Engineer: The target is the SMODS-associated and fused to various effectors domain-containing protein, possibly just one domain of it: MTNKFTLGLCQKRHDIKAVDTYIFNDGDIKFPIDPQMLRTTVAKRFHDLGIKQGADLTLFVTGLTPALTAVIRICFKNSITLTLMHYDNDSGNYIPDKIFTGNDVCYDIEYPAWVACP

The starting design is a 63-residue minibinder: GLTKNEVFEKAVEAFKKKLEDRGLSEEEIDERLEKFRNFLSEVFKFFDDDDELNVEGFMKVFL

Predicted starting complex, target first:
């Protein structure tokens, strides 16, 4: 329960009914785009929301591609399961897209393949 | 570039400077610096040695 999170990526003029919490609120993204600044913002937001290594995140995709890749990189590097929700205009529905699980990425960073990742 | 630790310490120094500019007492500054260091340490766990961090961009996120 406390390990599962549902968020929106970028707050827009038009809010998503399914979420009331966003990674990037209005004004959080500065131009020109700085990928490291975006990753730092994600990390800070995850900390503020209690999202830790091994968490399970469902993310409603909105806004800028560099914001999305920042989230993907942080989740990948920190063994956070990530499911993206893509809006499909034709159906009016959100389509789930499980990008990876925490198990898929645990072996690459702090635990060599010979050490089981929890 | 700067190491992760160098970015960390420079961020703490910049935060301290802003608190001093606001006229806080040494005790208030020390208390807020301790909390900031703890917070920063938790955020830095999301990064590893091959991440490029820069002090200026980083500070815009936090300050």
């Amino acid at each position: 329960m406390t390990n599962k999170f549902t968020l929106g990526l970028c707050q827009k003029r038009h809010d998503i009914k399914a979420v009331d919490t966003y990674i990037f609120n209005d004004g959080d993204i500065k131009f020109p785009i700085d990928p490291q600044m975006l990753r730092t913002t994600v990390a800070k937001r995850f900390h503020d929301l209690g999202i830790k290594q091994g968490a399970d995140l469902t993310l409603f995709v909105t806004g800028l591609t560099p914001a999305l890749t920042a989230v993907i990189r942080i989740c990948f590097k920190n063994s956070i399961t990530l499911t993206l929700m893509h809006y499909d205009n034709d159906s009016g529905n959100y389509i789930p897209d499980k990008i990876f699980t925490g198990n898929d990425v645990c072996y690459d960073i702090e635990y060599p393949a010979w050490v089981a990742c929890p | 570039g700067l190491t992760k630790n160098e970015v960390f310490e420079k961020a703490v120094e910049a935060f301290k400077k802003k608190l001093e500019d606001r006229g806080l007492s040494e005790e208030e500054i020390d208390e807020r610096l301790e909390k900031f260091r703890n917070f920063l340490s938790e955020v830095f766990k999301f990064f590893d040695d091959d991440d490029e961090l820069n002090v200026e961009g980083f500070m815009k996120v936090f300050l």

Where do they meet?

Analyst: The binder's second and third helices and the loop between them lie against two helical stretches of the target, Gln36 to His47 and Arg73 to Asn78. Every structure and outcome here reflects a computational prediction, with no laboratory measurement behind it.

Engineer: The first candidate changes phenylalanine 39 to glutamate. In the binder's second helix, Phe39 rests against target Lys44 and His47. Does the binder attach better afterward?

Analyst: Yes, it is predicted to attach better, and this becomes the current lead. Glu39 forms a salt bridge with target Lys44, though it also nears the like charge of target Asp48. Binder Phe47 and Phe62 lose contact with target Thr40. A polar side chain may suit this charged patch better than a ring, with or without the bridge.

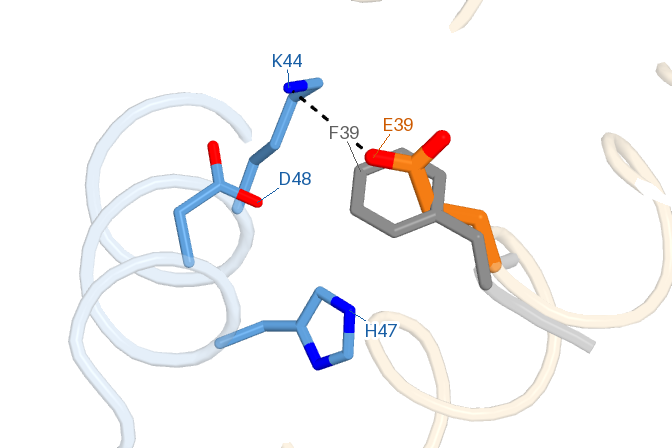
Phenylalanine 39 to glutamate, with the old side chain gray, the new one orange, and target Lys44, His47 and Asp48 blue. These views use one predicted model apiece and draw its polar contacts as dashes; only those that persist from model to model count as bonds in the text.

Engineer: Binder Phe46, in the second helix, contacts target Ala43, Phe46, His47, Ile74 and Asn78, with a backbone hydrogen bond to Asn78. Could changing phenylalanine 46 to threonine cost some grip?

Analyst: Yes, the predicted grip loosens greatly, and the binder has no reliable placement. Threonine is probably too small and polar to replace a ring that spans both target helices.

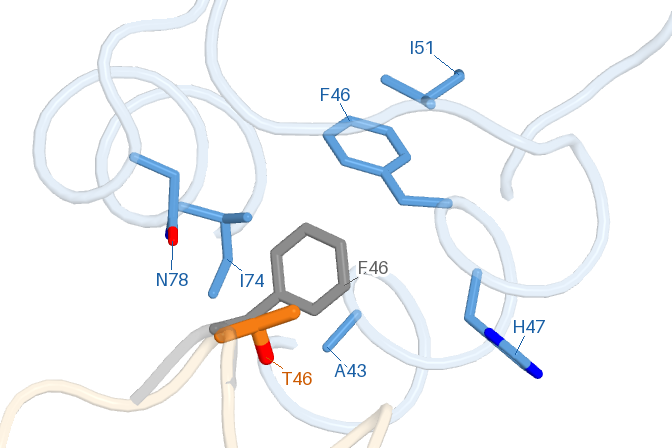
Phenylalanine 46 to threonine, overlaid on the earlier pose, with target Ala43, Phe46, His47, Ile51, Ile74 and Asn78.

Engineer: Next come glutamate 9 to arginine and lysine 45 to tyrosine. Glu9, in the first helix, has no lasting target contact, while Lys45, in the second, grazes target Asn78. Is this candidate worse at binding than the current lead?

Analyst: No, they are predicted to be comparable, so neither replacement is kept. Arg9 stays off the target and Tyr45 only brushes target Gln53 and Asn78, which may be why little changes. Binder Glu42 gains a hydrogen bond to target His47, and binder Phe47 regains target Thr40, without evident benefit.

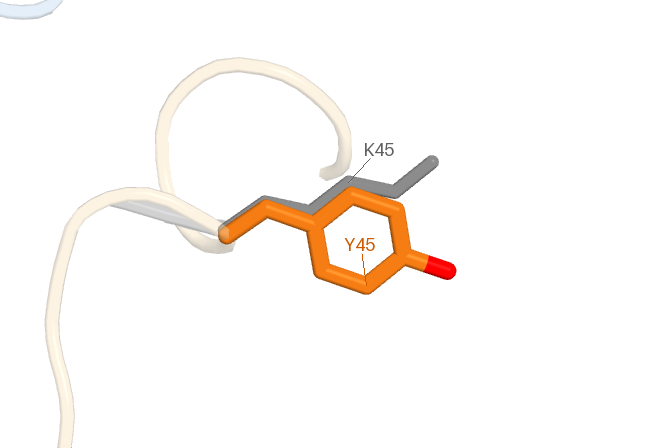
Lysine 45 to tyrosine, with no target residue near enough to draw.

Engineer: Now phenylalanine 46 to threonine comes with glutamate 52 to threonine. The ring spans both target helices, while Glu52, in the loop, skims target Gln36 and Arg39. Is affinity expected to increase?

Analyst: No, a large decrease is expected, and no dependable pose emerges. Losing binder Phe46 is the likely cause, since that alone does similar damage.

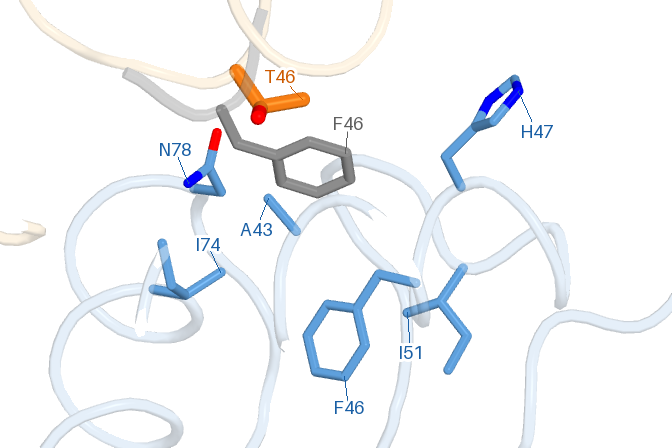
Phenylalanine 46 to threonine, superimposed on the earlier pose, among target Ala43, Phe46, His47, Ile51, Ile74 and Asn78.

Engineer: Take that loop position alone, with its light touch on target Gln36 and Arg39. After changing glutamate 52 to aspartate, does the binder attach better?

Analyst: No, it is modelled as attaching about as before, and the current lead stands. Asp52 just reaches target Gln36. Shortening a peripheral side chain while keeping its charge seems to matter little.

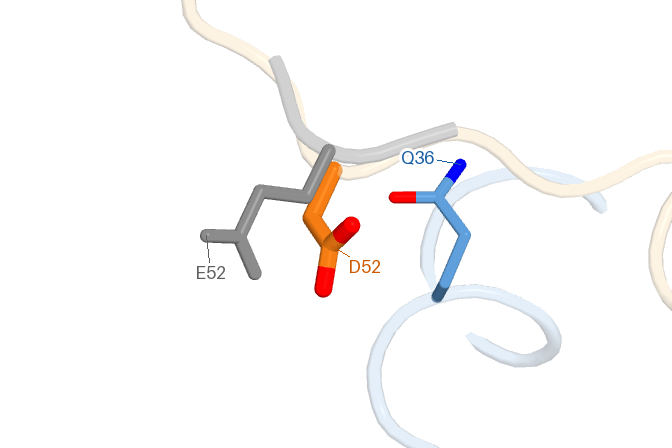
Glutamate 52 to aspartate, beside target Gln36.

Engineer: The binder's own Asp48, also in the loop, makes a salt bridge with target Lys77. Could changing aspartate 48 to tyrosine weaken the grip?

Analyst: Yes, the computed grip loosens sharply, leaving the binder's position uncertain. Tyrosine is bulky and uncharged, so it probably removes a charge pairing that helps anchor the loop.

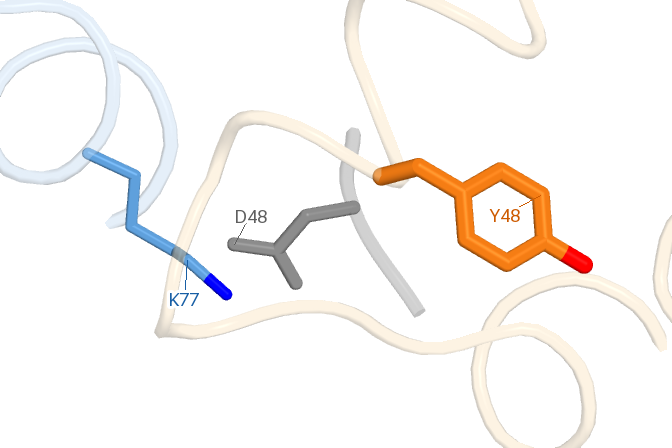
Aspartate 48 to tyrosine, overlaid on the earlier pose, beside target Lys77.

Engineer: Consider leucine 24 to alanine with leucine 63 to glutamine. Both sit outside the binder's helices, and neither keeps contact with the target. Is this candidate worse at binding?

Analyst: No, it is predicted to be better, and both replacements join the current lead. Neither new residue engages the target, so the contacts don't explain the gain, and neither can take the credit alone.

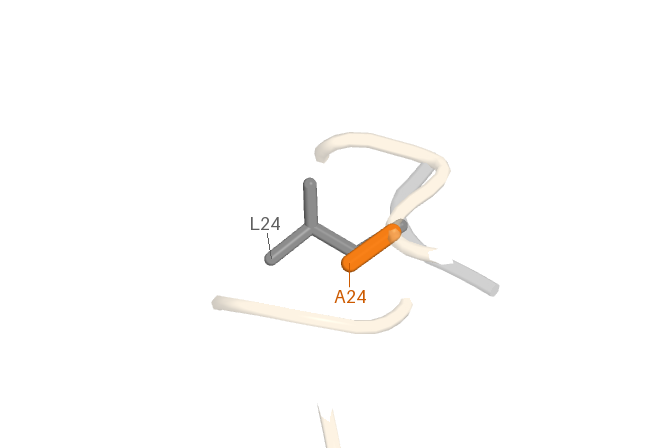
Leucine 24 to alanine, with no target residue close enough to show.

Engineer: Binder Val43, in the second helix, nestles against target Ala43, Lys44 and His47. Is changing valine 43 to tryptophan expected to raise affinity?

Analyst: No, a steep drop is expected, with no trustworthy pose. The helices approach closely here, and the large double ring probably cannot fit.

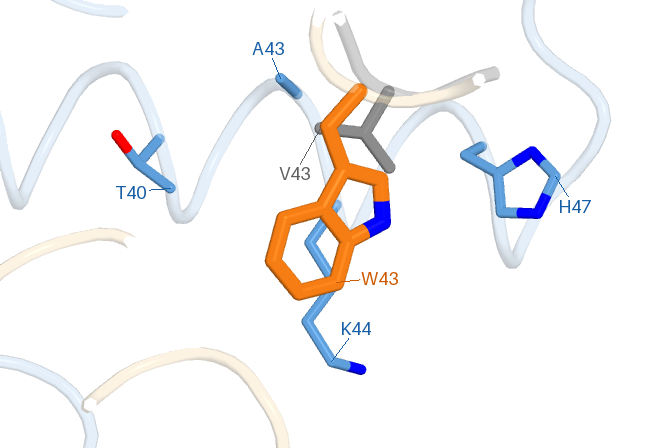
Valine 43 to tryptophan, with target Thr40, Ala43, Lys44 and His47.

Engineer: What about valine 43 to histidine, against those same three target residues? Does the binder attach better?

Analyst: No, it is predicted to attach far less well, again without a settled placement. Histidine is smaller than tryptophan but still larger and more polar than valine. Together, these candidates suggest a snug space suited to a compact nonpolar side chain.

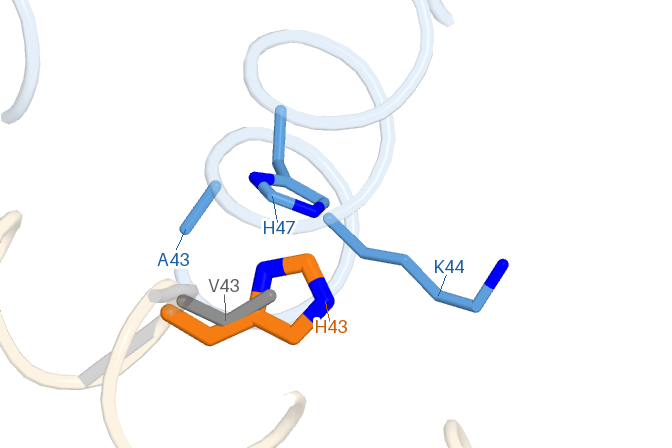
Valine 43 to histidine, with target Ala43, Lys44 and His47.

Engineer: Next are aspartate 51 to tyrosine and glycine 57 to valine. Asp51, in the loop, forms salt bridges with target Arg73 and Lys77. Gly57, in the third helix, lightly meets target Met37 and Thr40. Could the pair cost some grip?

Analyst: Yes, the modelled grip loosens a great deal. Tyr51 trades the bridges for a hydrogen bond to target Arg39, and Val57 presses against target Gln36, Met37 and Thr40. Even an added backbone hydrogen bond from binder Glu52 to target Gln36 fails to compensate. The lost charge is a plausible cause, but valine's bulk could contribute.

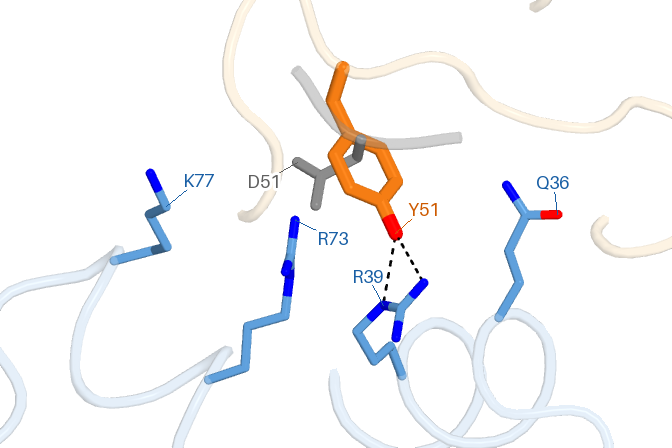
Aspartate 51 to tyrosine, with target Gln36, Arg39, Arg73 and Lys77.

Engineer: Now take asparagine 54 to aspartate with glycine 57 to alanine. Asn54, in the loop, has no regular target partner, and Gly57 skims target Met37 and Thr40. Does this candidate bind worse than the current lead?

Analyst: No, it binds better in the prediction, and both replacements carry forward. Ala57 settles against target Met37 and Thr40, and binder Val61 also reaches Met37. Asp54 sits near target Asp34, a normally unfavorable pairing. The added methyl group may fill a small gap and steady the helix, though its effect isn't isolated.

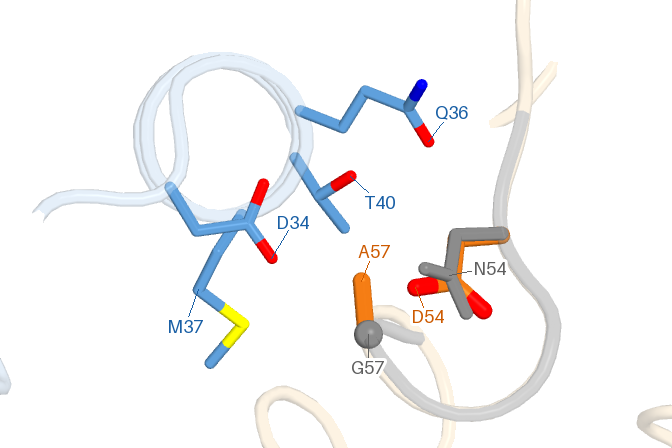
Glycine 57 to alanine and asparagine 54 to aspartate, with target Asp34, Gln36, Met37 and Thr40.

Engineer: Another candidate combines lysine 45 to tyrosine with aspartate 51 to glutamate. Lys45 grazes target Asn78, and Asp51 bridges target Arg73 and Lys77. Should we expect higher affinity?

Analyst: No, much lower affinity is expected. Glu51 keeps the bridge to Arg73 but loses Lys77. Tyr45 contacts and hydrogen-bonds to target Gln53, and binder Glu42 hydrogen-bonds to target His47. Since Tyr45 is tolerated in an earlier pairing, suspicion falls on Glu51, whose extra length may misplace the charge.

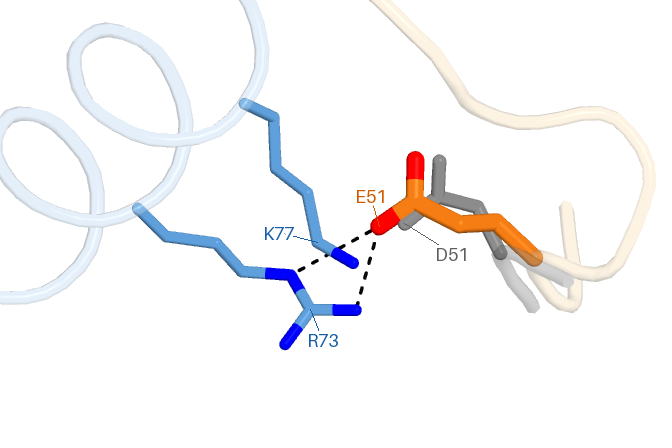
Aspartate 51 to glutamate, with target Arg73 and Lys77.

Engineer: What of phenylalanine 44 to leucine with phenylalanine 58 to tryptophan? Phe44, in the second helix, has no persistent target contact, while Phe58, in the third, leans on target Thr40. Does the binder attach better?

Analyst: No, it is predicted to attach less well. Leu44 stays off the target, and Trp58 keeps the contact with Thr40 and adds a hydrogen bond. However, binder Ala57 loses target Thr40, and binder Glu39 loses target His47. The larger ring may disturb nearby packing, though this pair alone cannot assign blame.

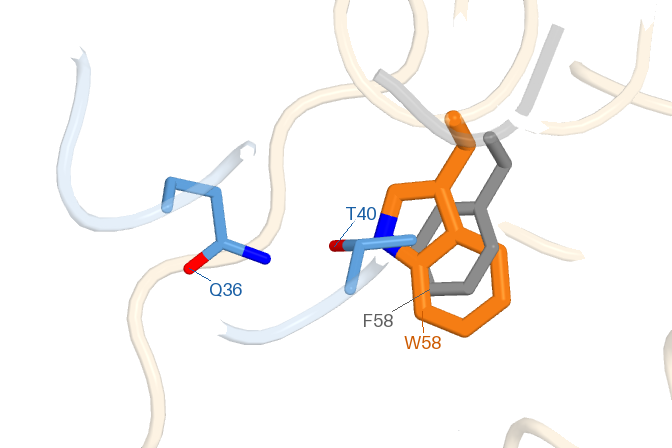
Phenylalanine 58 to tryptophan, with target Gln36 and Thr40.

Engineer: Next come phenylalanine 47 to serine and phenylalanine 62 to glutamate. Phe47, in the loop, lies against target Arg39, Ala43 and Ile74, and Phe62, in the third helix, against target Lys44. Could the grip suffer?

Analyst: Yes, the predicted grip loosens severely, and no pose is convincing. Swapping both rings for polar groups probably strips away too much nonpolar contact, but their shares can't be separated.

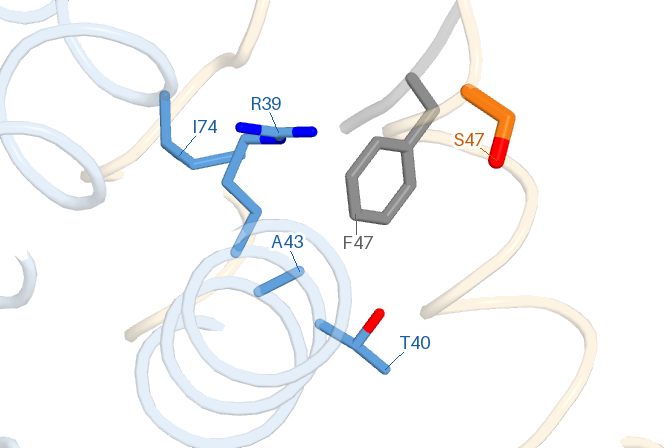
Phenylalanine 47 to serine, overlaid on the earlier pose, with target Arg39, Thr40, Ala43 and Ile74.

Engineer: Now phenylalanine 44 to leucine comes alone, at that second-helix position off the interface. Is it worse at binding than the current lead?

Analyst: No, it is computed to be better, and Leu44 is kept. It still doesn't engage the target, so the contacts leave the gain unexplained. Binder Glu39 loses its contacts with target Lys44 and His47 and its closeness to target Asp48, suggesting that its salt bridge is dispensable. The result also points to Trp58 as the liability in the earlier pair.

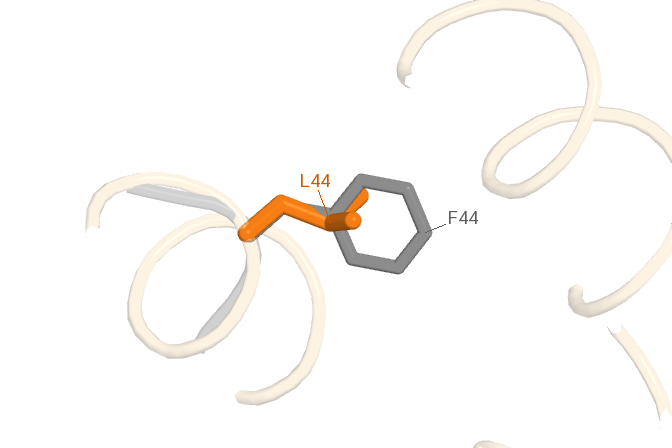
Phenylalanine 44 to leucine, with no target residue within drawing range.

Engineer: Binder Lys60, in the third helix, rests on target Met37. Is changing lysine 60 to leucine expected to increase affinity?

Analyst: No, essentially no change is expected, so Lys60 stays. Leu60 meets the same methionine, and lysine's hydrocarbon stem probably serves just as well.

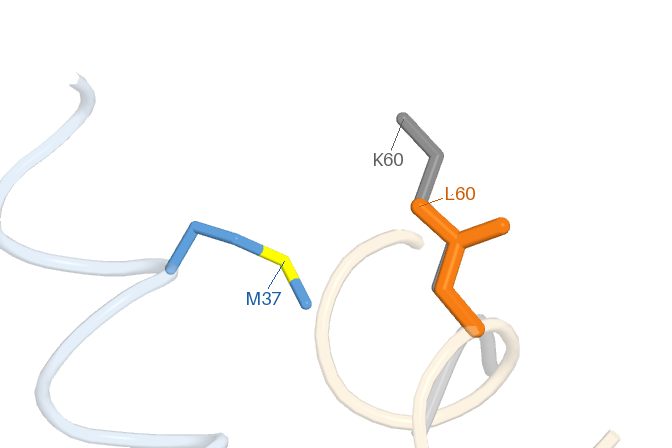
Lysine 60 to leucine, beside target Met37.

Engineer: Binder Phe62 lies along target Lys44. After changing phenylalanine 62 to serine, does the binder attach better?

Analyst: No, it is predicted to attach less well. Ser62 hardly reaches Lys44, while binder Glu39 regains its bridge to that lysine and its proximity to target Asp48. The ring likely helps by covering the lysine's nonpolar stem, which serine cannot do.

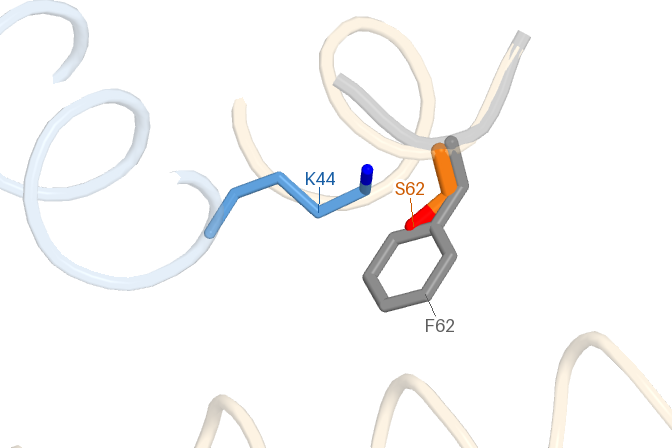
Phenylalanine 62 to serine, beside target Lys44.

Engineer: Consider asparagine 38 to lysine with leucine 40 to methionine. Both are in the second helix, without sustained target contact. Could they cost some grip?

Analyst: Yes, the modelled grip loosens, and neither is kept. The new residues also stay off the target, so the contacts offer no explanation.

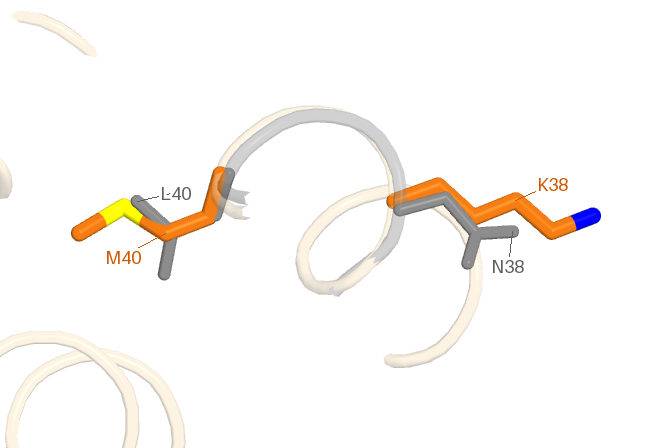
Asparagine 38 to lysine and leucine 40 to methionine, with no target residue near enough to show.

Engineer: Which design comes out best overall?

Analyst: The one carrying Ala24, Glu39, Leu44, Asp54, Ala57 and Gln63. It is predicted to bind far better than the start, with a confidently modelled interface: GLTKNEVFEKAVEAFKKKLEDRGASEEEIDERLEKFRNELSEVLKFFDDDDELDVEAFMKVFQ

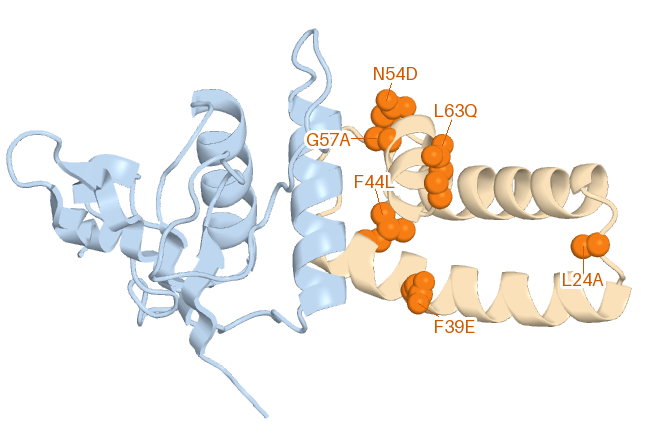
The whole final complex, with the target pale blue, the binder pale orange, and side chains that differ from the start as orange spheres.

Engineer: So what does this target want from a binder?

Analyst: The predictions favor a nonpolar center, with compact binder Val43 against target Ala43, Lys44 and His47, and the rings of binder Phe46 and Phe47 spanning the two target helices. Beside it, they favor short acidic side chains at binder positions 48 and 51, facing the positive patch of target Arg73 and Lys77. In the third helix, they favor small Ala57 with nonpolar Phe58, Val61 and Phe62, covering the target from Met37 to Lys44.

Binder position 39 does better with glutamate than phenylalanine, positions 52 and 60 tolerate some change, and replacements away from the interface can shift predicted binding either way. The predictions argue against adding bulk at binder position 43 and probably 58, trading the rings at 46, 47 and 62 for small or polar groups, and giving up the loop's salt bridges, even for new hydrogen bonds.